# Tuning a minibinder against 5-formyltetrahydrofolate cyclo-ligase

The target, 5-formyltetrahydrofolate cyclo-ligase from Pseudomonadota: MDKKSERARVLKERNALSTAKRGELNHALCSFLSDFLDSVKVQTIGAFLPIGSEPDISEVLKNWLRAGAARQVFLPVTEGKTMRFAFWDPAKPLKIGRFSVPEPTSDLFSEPPLLLVPCVALNKQGYRLGYGAGYYDRYLAACAEKPFTVGICFSEFCGLDFEAQTFDAKLNAVISDSGFSRF

The starting binder, 66 residues long: MLRATFFSFKRVKEDGKEVYRFEIIFEDKATGEEFKFILSIDAGEYAEEARELFKYLYRLLEPFRQ

Co-folded model of the target and the binder:
């Protein structure tokens, strides 16, 4: 399958999900993610806040932060072709960055040991299909110490047949509305 | 020696019933042979126990230490 065609198809289908169906899938996904985060030992994670029709994990992140005083969440900030992860204080406003993506205003940056990675789709081998700008692929390629990566994606867009290219990021695991898989 | 090379925890339908299905693949490093462990737990009556088992197994198999 051609990556451009799959991206377009998935985005169309994901955008067309009814409010009720999206709520059902999002609730199931967040339940699995919450259980996963209860299992991890790290105190610092990189995550995302949803844009468009992405799964909305924001309440899971807030609950995880409230459950441990030492816990920190970092969110992506872009500058040119570079992406970094900046500290997120949920009590503070976000600024609107490139592509209308909300970004924290903090100047505290980190390379989190665990990343929750938004995915348009995933293939059967764990390769991520993103929006086409390559920010996560470049970030992961540049890391001296690779984080543990968990794709966040609705299950109907997991396990697809598209072929990965040389620089596409392979993720360590996926959490979807159907569960958890470690590749 | 056996090492875990795959782990999943999913909610699926089996024979019309909702179950939590655990799947672990072990590889014998000496021979390259694979062994698959599959456990299905009723997602209604034993849902809480299945979710606790997932947390235990994740920690035991800790992907970050593999």
């Amino acid at each position: 399958m051609d990556k451009k065609s799959e991206r377009a198809r998935v985005l169309k289908e994901r955008n067309a999900l009814s409010t009720a169906k999206r709520g059902e899938l999002n609730h199931a996904l967040c339940s699995f993610l919450s259980d996963f985060l209860d299992s991890v030992k790290v105190q610092t994670i990189g995550a995302f806040l949803p844009i468009g029709s992405e799964p909305d994990i924001s309440e899971v992140l807030k609950n995880w932060l409230r459950a441990g005083a030492a816990r920190q969440v970092f969110l992506p900030v872009t500058e040119g072709k570079t992406m970094r992860f900046a500290f997120w204080d949920p009590a503070k406003p976000l600024k609107i960055g490139r592509f209308s993506v909300p970004e924290p205003t903090s100047d505290l940056f980190s390379e989190p040991p665990l990343l929750l990675v938004p995915c348009v789709a995933l293939n059967k081998q764990g390769y991520r299909l993103g929006y086409g700008a390559g920010y996560y692929d470049r970030y992961l390629a540049a890391c001296a110490e690779k984080p543990f990566t968990v794709g966040i994606c609705f299950s109907e867009f997991c396990g697809l047949d598209f072929e990965a290219q040389t620089f596409d990021a392979k993720l360590n695991a996926v959490i979807s509305d159907s569960g958890f898989s470690r590749f | 020696m056996l090492r875990a090379t795959f782990f999943s925890f999913k909610r699926v339908k089996e024979d019309g019933k909702e179950v939590y299905r655990f799947e672990i693949i072990f590889e014998d490093k000496a021979t390259g042979e694979e062994f698959k462990f599959i456990l299905s737990i009723d997602a209604g009556e034993y849902a809480e126990e299945a979710r606790e088992l997932f947390k235990y197994l994740y920690r035991l198999l800790e992907p970050f230490r593999q």

The site combines the target's C-terminal stretch, Ser178 to Phe183, with a helix carrying Asp35, Asp38 and Ser39. Target residues Phe32, Phe36, Phe148 and Phe180 supply an aromatic patch. The binder pairs its first strand with the C-terminal stretch through backbone hydrogen bonds and lays its helix across the aspartates and the patch.

Nothing here has been assayed: all structures and effects on binding are model predictions. Each mutant is compared with the working design, the best sequence up to that point.

## The binder's helix and first strand

P63K, near the end of the binder's helix, is predicted to improve binding. Pro63 touches target Phe148, whereas lysine finds no steady partner, and binder Tyr58 now reaches Phe148 instead. Proline lacks the backbone NH that a helix needs, so the gain may come from a better-formed helix. Lys63 joins the working design.

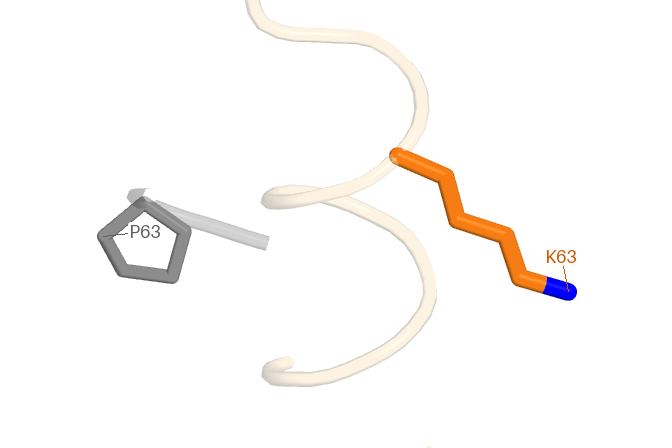
P63K, with the old side chain in gray and the new in orange; target residues, blue in close-ups, are too distant to appear here. Dashes in these pictures mark polar contacts in a single prediction; the text counts only contacts that most of the models share.

With K55F, in mid-helix, the mutant is predicted to bind much more weakly. Lys55 forms salt bridges with target Asp35 and Asp38. Phenylalanine reaches target Phe36 and Phe180 but gives up both bridges, and binder Phe54 loses touch with target Asp35 and Phe36. The new aromatic contacts apparently cannot repay those losses.

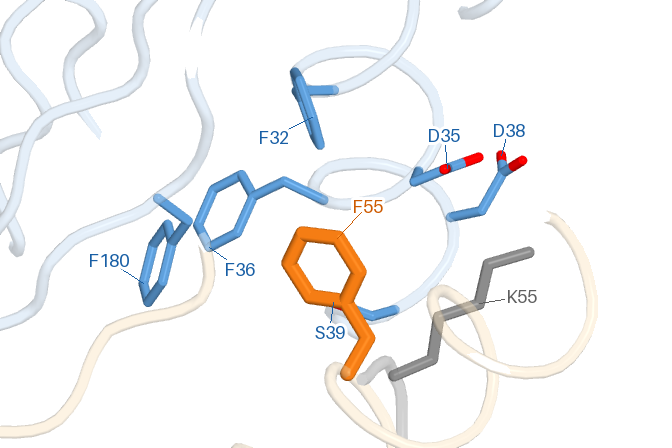
K55F among target Asp35, Phe36, Asp38, Ser39 and Phe180.

Y58N, a turn further along, leaves predicted binding about the same. Tyr58 rests against target Phe36, Phe148 and Phe180, and asparagine trades all of that for a hydrogen bond to target Ser39. That bond, with new ones from binder Arg59 to the target backbone, may offset the missing ring. The working design keeps Tyr58.

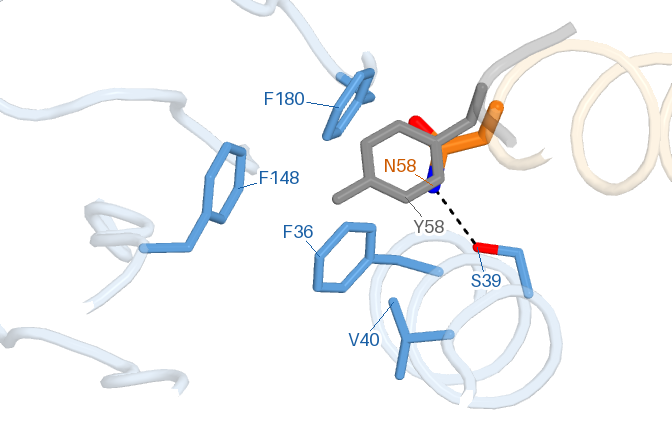
Y58N with target Phe36, Ser39, Phe148 and Phe180.

R51Y, earlier in the helix, makes the design far less likely to bind, by the model. Tyrosine touches target Asp35 but cannot replace arginine's salt bridge to it, and binder Lys55 loses its own bridge to that aspartate. Leaving the carboxylate without either positive partner is a likely cause.

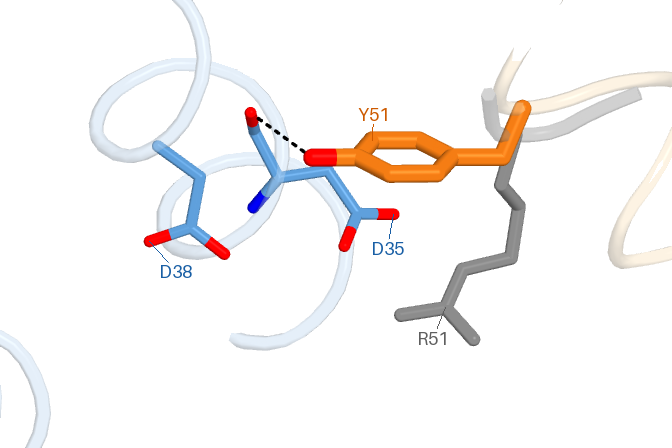
R51Y beside target Asp35 and Asp38.

F6Y, on the binder's first strand, makes no clear difference to predicted binding and is not kept. Phe6 contacts target Ser181 and Phe183. Tyrosine adds a hydrogen bond to Ser181 but lets go of Phe183, which looks like an even trade.

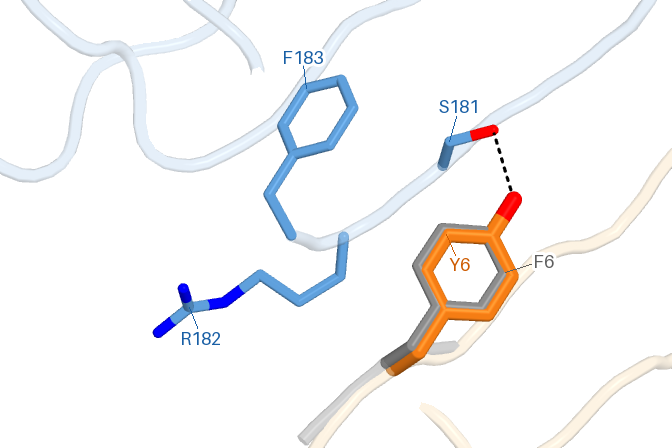
F6Y next to target Ser181, Arg182 and Phe183.

Back on the helix, K55D is predicted to impair binding. Lysine's salt bridges to target Asp35 and Asp38 disappear, leaving only the contact with target Ser39. A negative charge is probably also unwelcome so near those carboxylates.

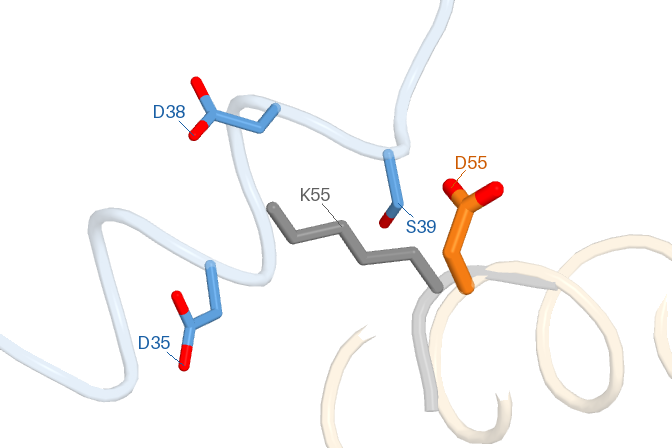
K55D facing target Asp35, Asp38 and Ser39.

The Y58M mutant is predicted to bind more weakly. Methionine keeps tyrosine's contacts with target Phe36 and Phe180 and touches Ser39, but no longer reaches Phe148. Hydrophobicity alone seems insufficient here, since methionine offers neither tyrosine's ring nor asparagine's hydrogen bond.

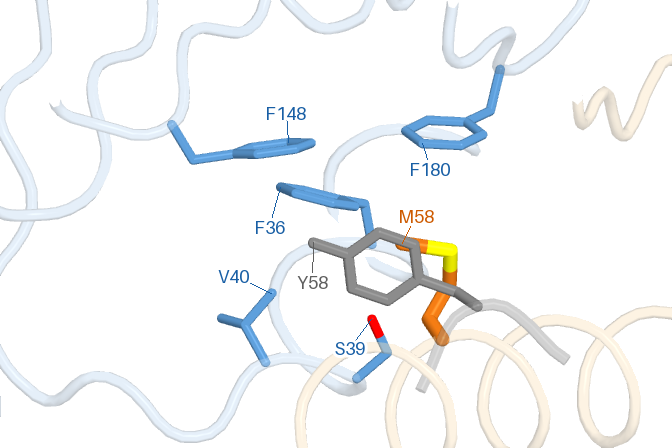
Y58M with target Phe36, Ser39, Phe148 and Phe180.

K55N leaves the design less likely to bind, by the model. Like aspartate, asparagine retains only the contact with target Ser39 and forms neither salt bridge. Because it is neutral, repulsion cannot be the whole story at this position. The common thread with K55F and K55D is the missing positive charge.

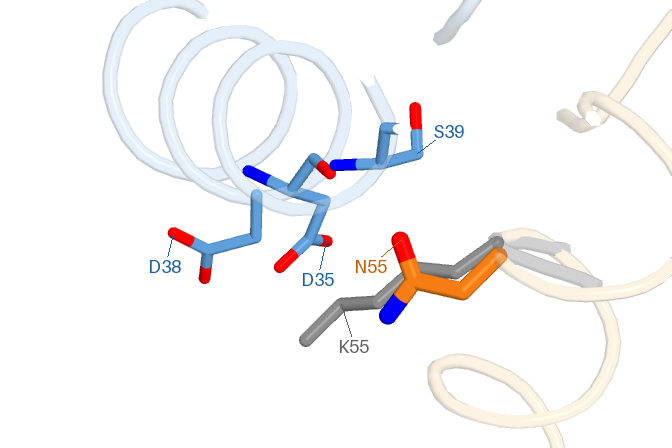
K55N facing target Asp35, Asp38 and Ser39.

## The strand pairing

S8Y, in the middle of the binder's pairing strand, is predicted to impair binding severely. Serine and tyrosine both lie against target Ser181, while elsewhere binder Tyr58 shifts from target Phe148 to Ser39. The ring may disturb how the binder sits, though these modest changes do not explain so large a drop.

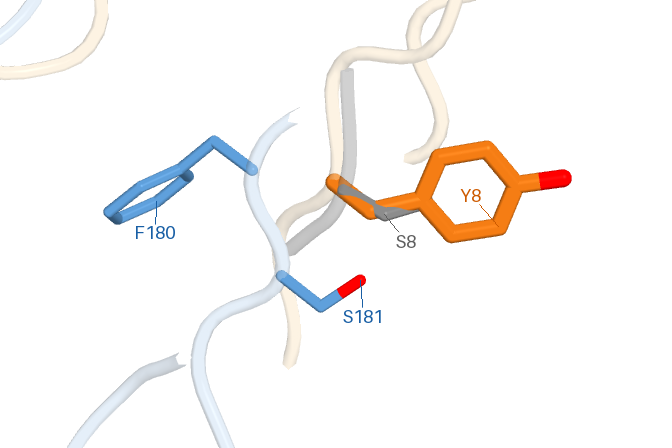
S8Y across from target Phe180 and Ser181.

Next door, F9W gives a mutant that is predicted to bind more weakly. Tryptophan preserves the contact with target Phe32 and the backbone hydrogen bond to target Phe180, and also reaches target Asp35. Meanwhile, binder Lys55 loses its salt bridge to Asp35 and binder Phe54 its contact there, suggesting that the larger ring crowds the helix's partners.

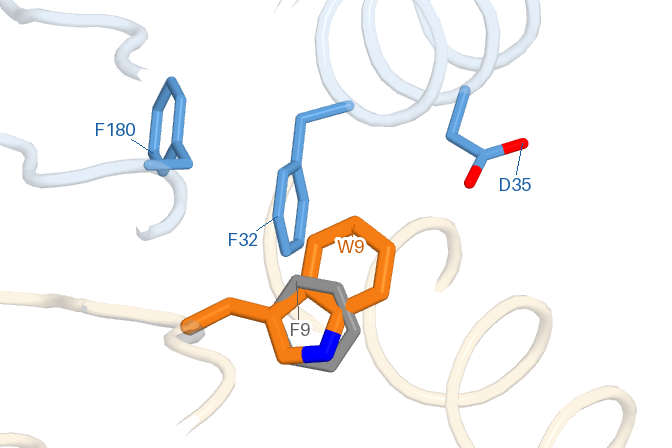
F9W with target Phe32, Asp35 and Phe180.

The S8V mutant is much less likely to bind, by the model. Valine touches target Ser181 as serine does, and binder Tyr58 again leaves target Phe148. Valine normally suits a strand and is far smaller than tyrosine, so even a little extra bulk, or the loss of serine's hydroxyl, may be costly.

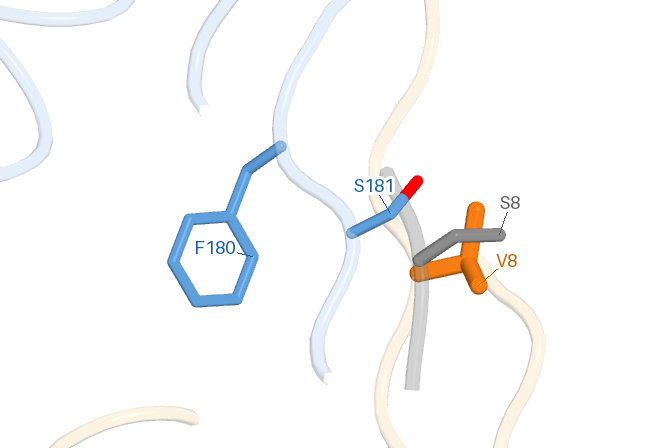
S8V across from target Phe180 and Ser181.

S8F is predicted to impair binding sharply. Once more the contact with target Ser181 survives while binder Tyr58 loses target Phe148. Together, the swaps at binder position 8 suggest a need for a small polar side chain, although the contacts do not reveal why.

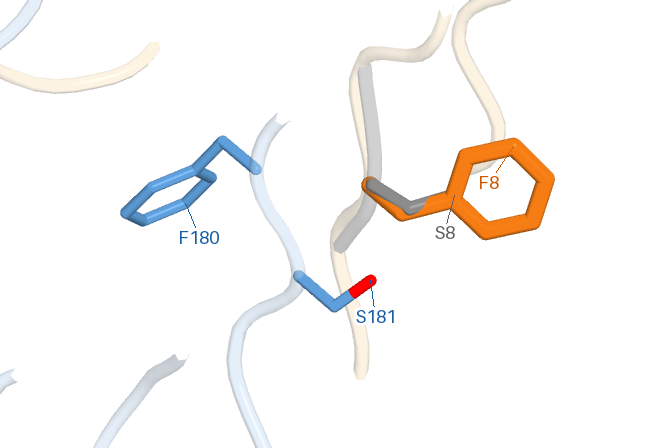
S8F across from target Phe180 and Ser181.

With F7A, the design is predicted to bind more weakly. Alanine keeps the backbone hydrogen bond to target Arg182 but cannot cover target Phe180 as the phenyl ring does. The strand therefore seems to contribute through its side chains as well as its backbone.

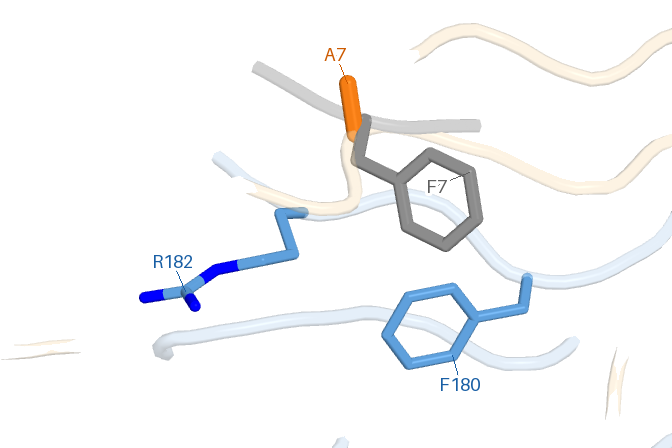
F7A beside target Phe180 and Arg182.

## The aromatic patch and its rim

Y58W, on the helix, yields a mutant predicted to bind more tightly. Tryptophan holds on to tyrosine's contacts with target Phe36, Phe148 and Phe180 and adds a hydrogen bond to target Ser39. With a broad ring and an NH donor, it plausibly combines what tyrosine and asparagine offer separately. Trp58 enters the working design alongside Lys63.

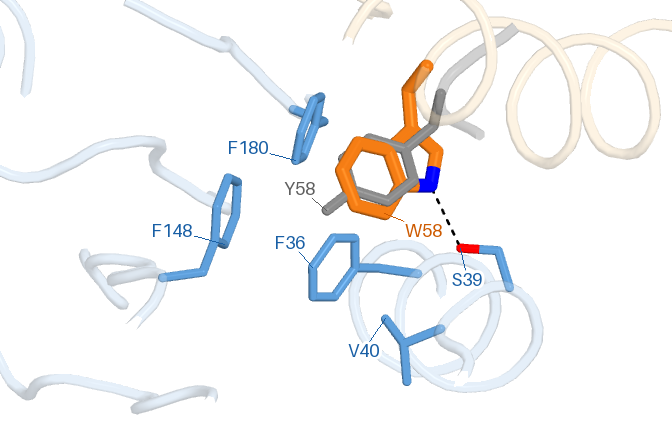
Y58W with target Phe36, Ser39, Phe148 and Phe180.

On this new background, F6Y leaves predicted binding essentially unchanged. Phe6 here touches only target Ser181, and tyrosine adds a hydrogen bond to it and a contact with target Arg182. The bond may merely replace one to water. Phe6 stays.

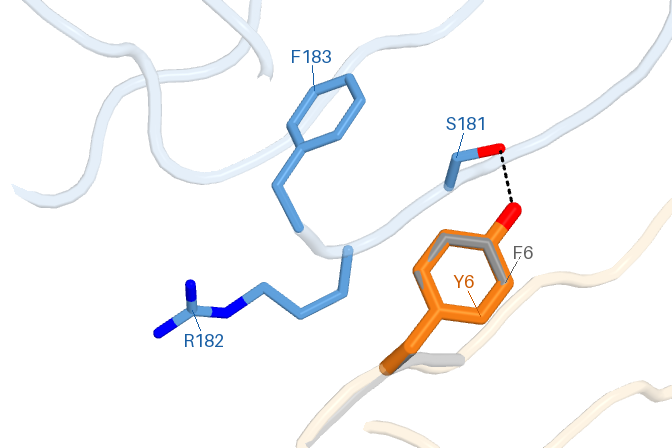
F6Y next to target Ser181, Arg182 and Phe183.

The helix swap F54Q is predicted to impair binding. Phe54 sits against target Asp35, Phe36 and Phe180, whereas glutamine only grazes Asp35 and Phe180. A flexible polar amide is presumably a poor cover for this largely hydrophobic surface.

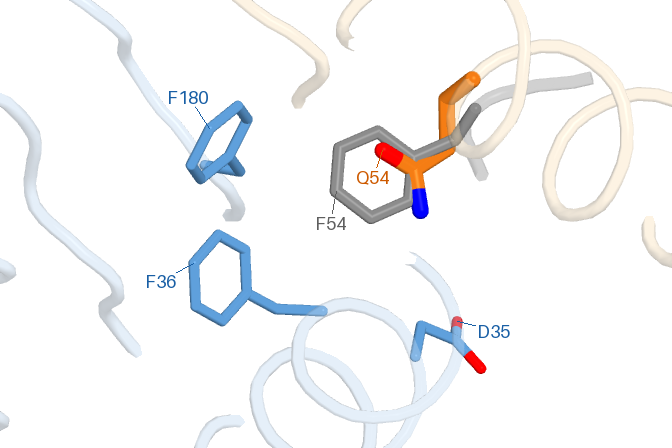
F54Q among target Asp35, Phe36 and Phe180.

The R59E mutant is about as likely to bind as the working design, by the model. From the binder's helix, Arg59 hydrogen-bonds to the backbone of target Ser39 but sits near the positive target Lys41. Glutamate forms a salt bridge with Lys41 and gives up Ser39. The effects may cancel, and Arg59 is retained.

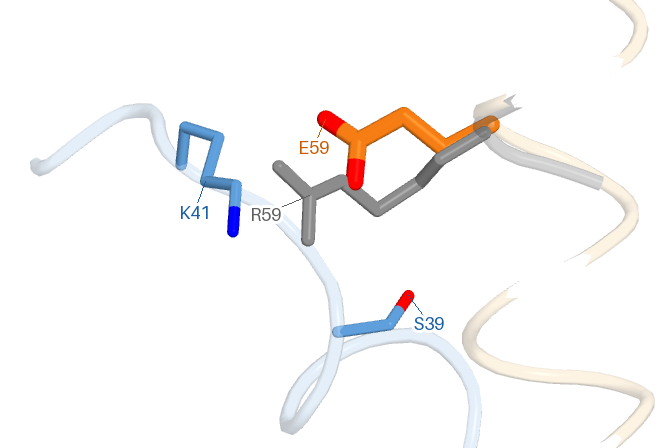
R59E near target Ser39 and Lys41.

R65Y, in the loop after the binder's helix, is predicted to improve binding. Arg65 hydrogen-bonds to the backbone of target Phe183 but brings its charge close to target Arg182. Tyrosine lies against both residues and hydrogen-bonds to the backbone of Arg182. Binder Phe7 also gains contact with that arginine, and binder Glu62 with target Phe148. Less repulsion and a closer fit probably both help, and the swap is kept.

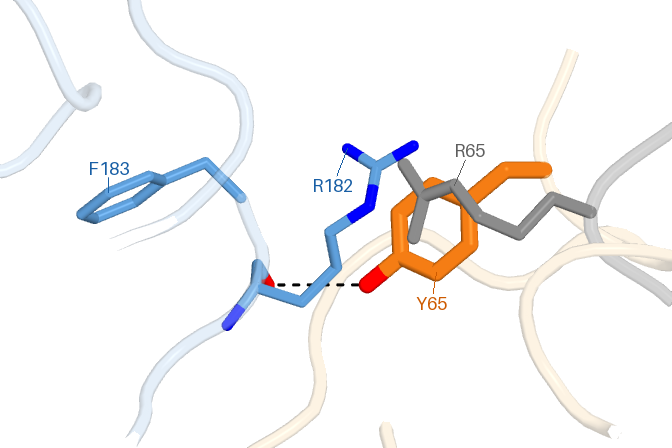
R65Y beside target Arg182 and Phe183.

## The whole interface

The best design carries P63K, Y58W and R65Y. By the model, it is far more likely to bind than the starting binder, and its interface is predicted with confidence.

Its sequence: MLRATFFSFKRVKEDGKEVYRFEIIFEDKATGEEFKFILSIDAGEYAEEARELFKYLWRLLEKFYQ

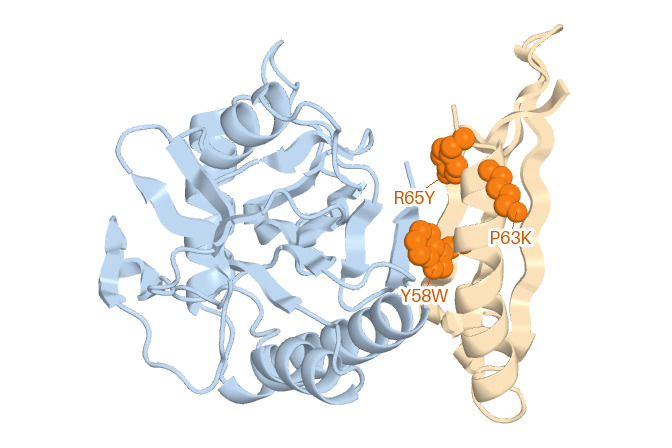
The final complex, with the target in pale blue, the binder in pale orange and the side chains changed by P63K, Y58W and R65Y as orange spheres.

The predictions favor a binder strand that pairs with the target's C-terminal stretch through the backbones of binder residues 7, 9 and 11. On that strand, Phe7 covers target Phe180, Phe9 meets target Phe32, and a small serine sits between them.

On the binder's helix, they favor positive side chains at 51 and 55, facing target Asp35 and Asp38, and rings at 54 and 58 over the aromatic patch. Tryptophan does best at 58, where it also bonds to target Ser39. Toward the binder's end, lysine is preferred to proline at 63, and tyrosine to arginine at 65, beside target Arg182.

The changes to avoid, by the model, are removing the charge at binder position 51 or 55, enlarging 8 or 9, stripping the ring from 7 or 54, and putting methionine at 58. A new hydrogen bond at 6 or salt bridge at 59 brings no clear predicted gain.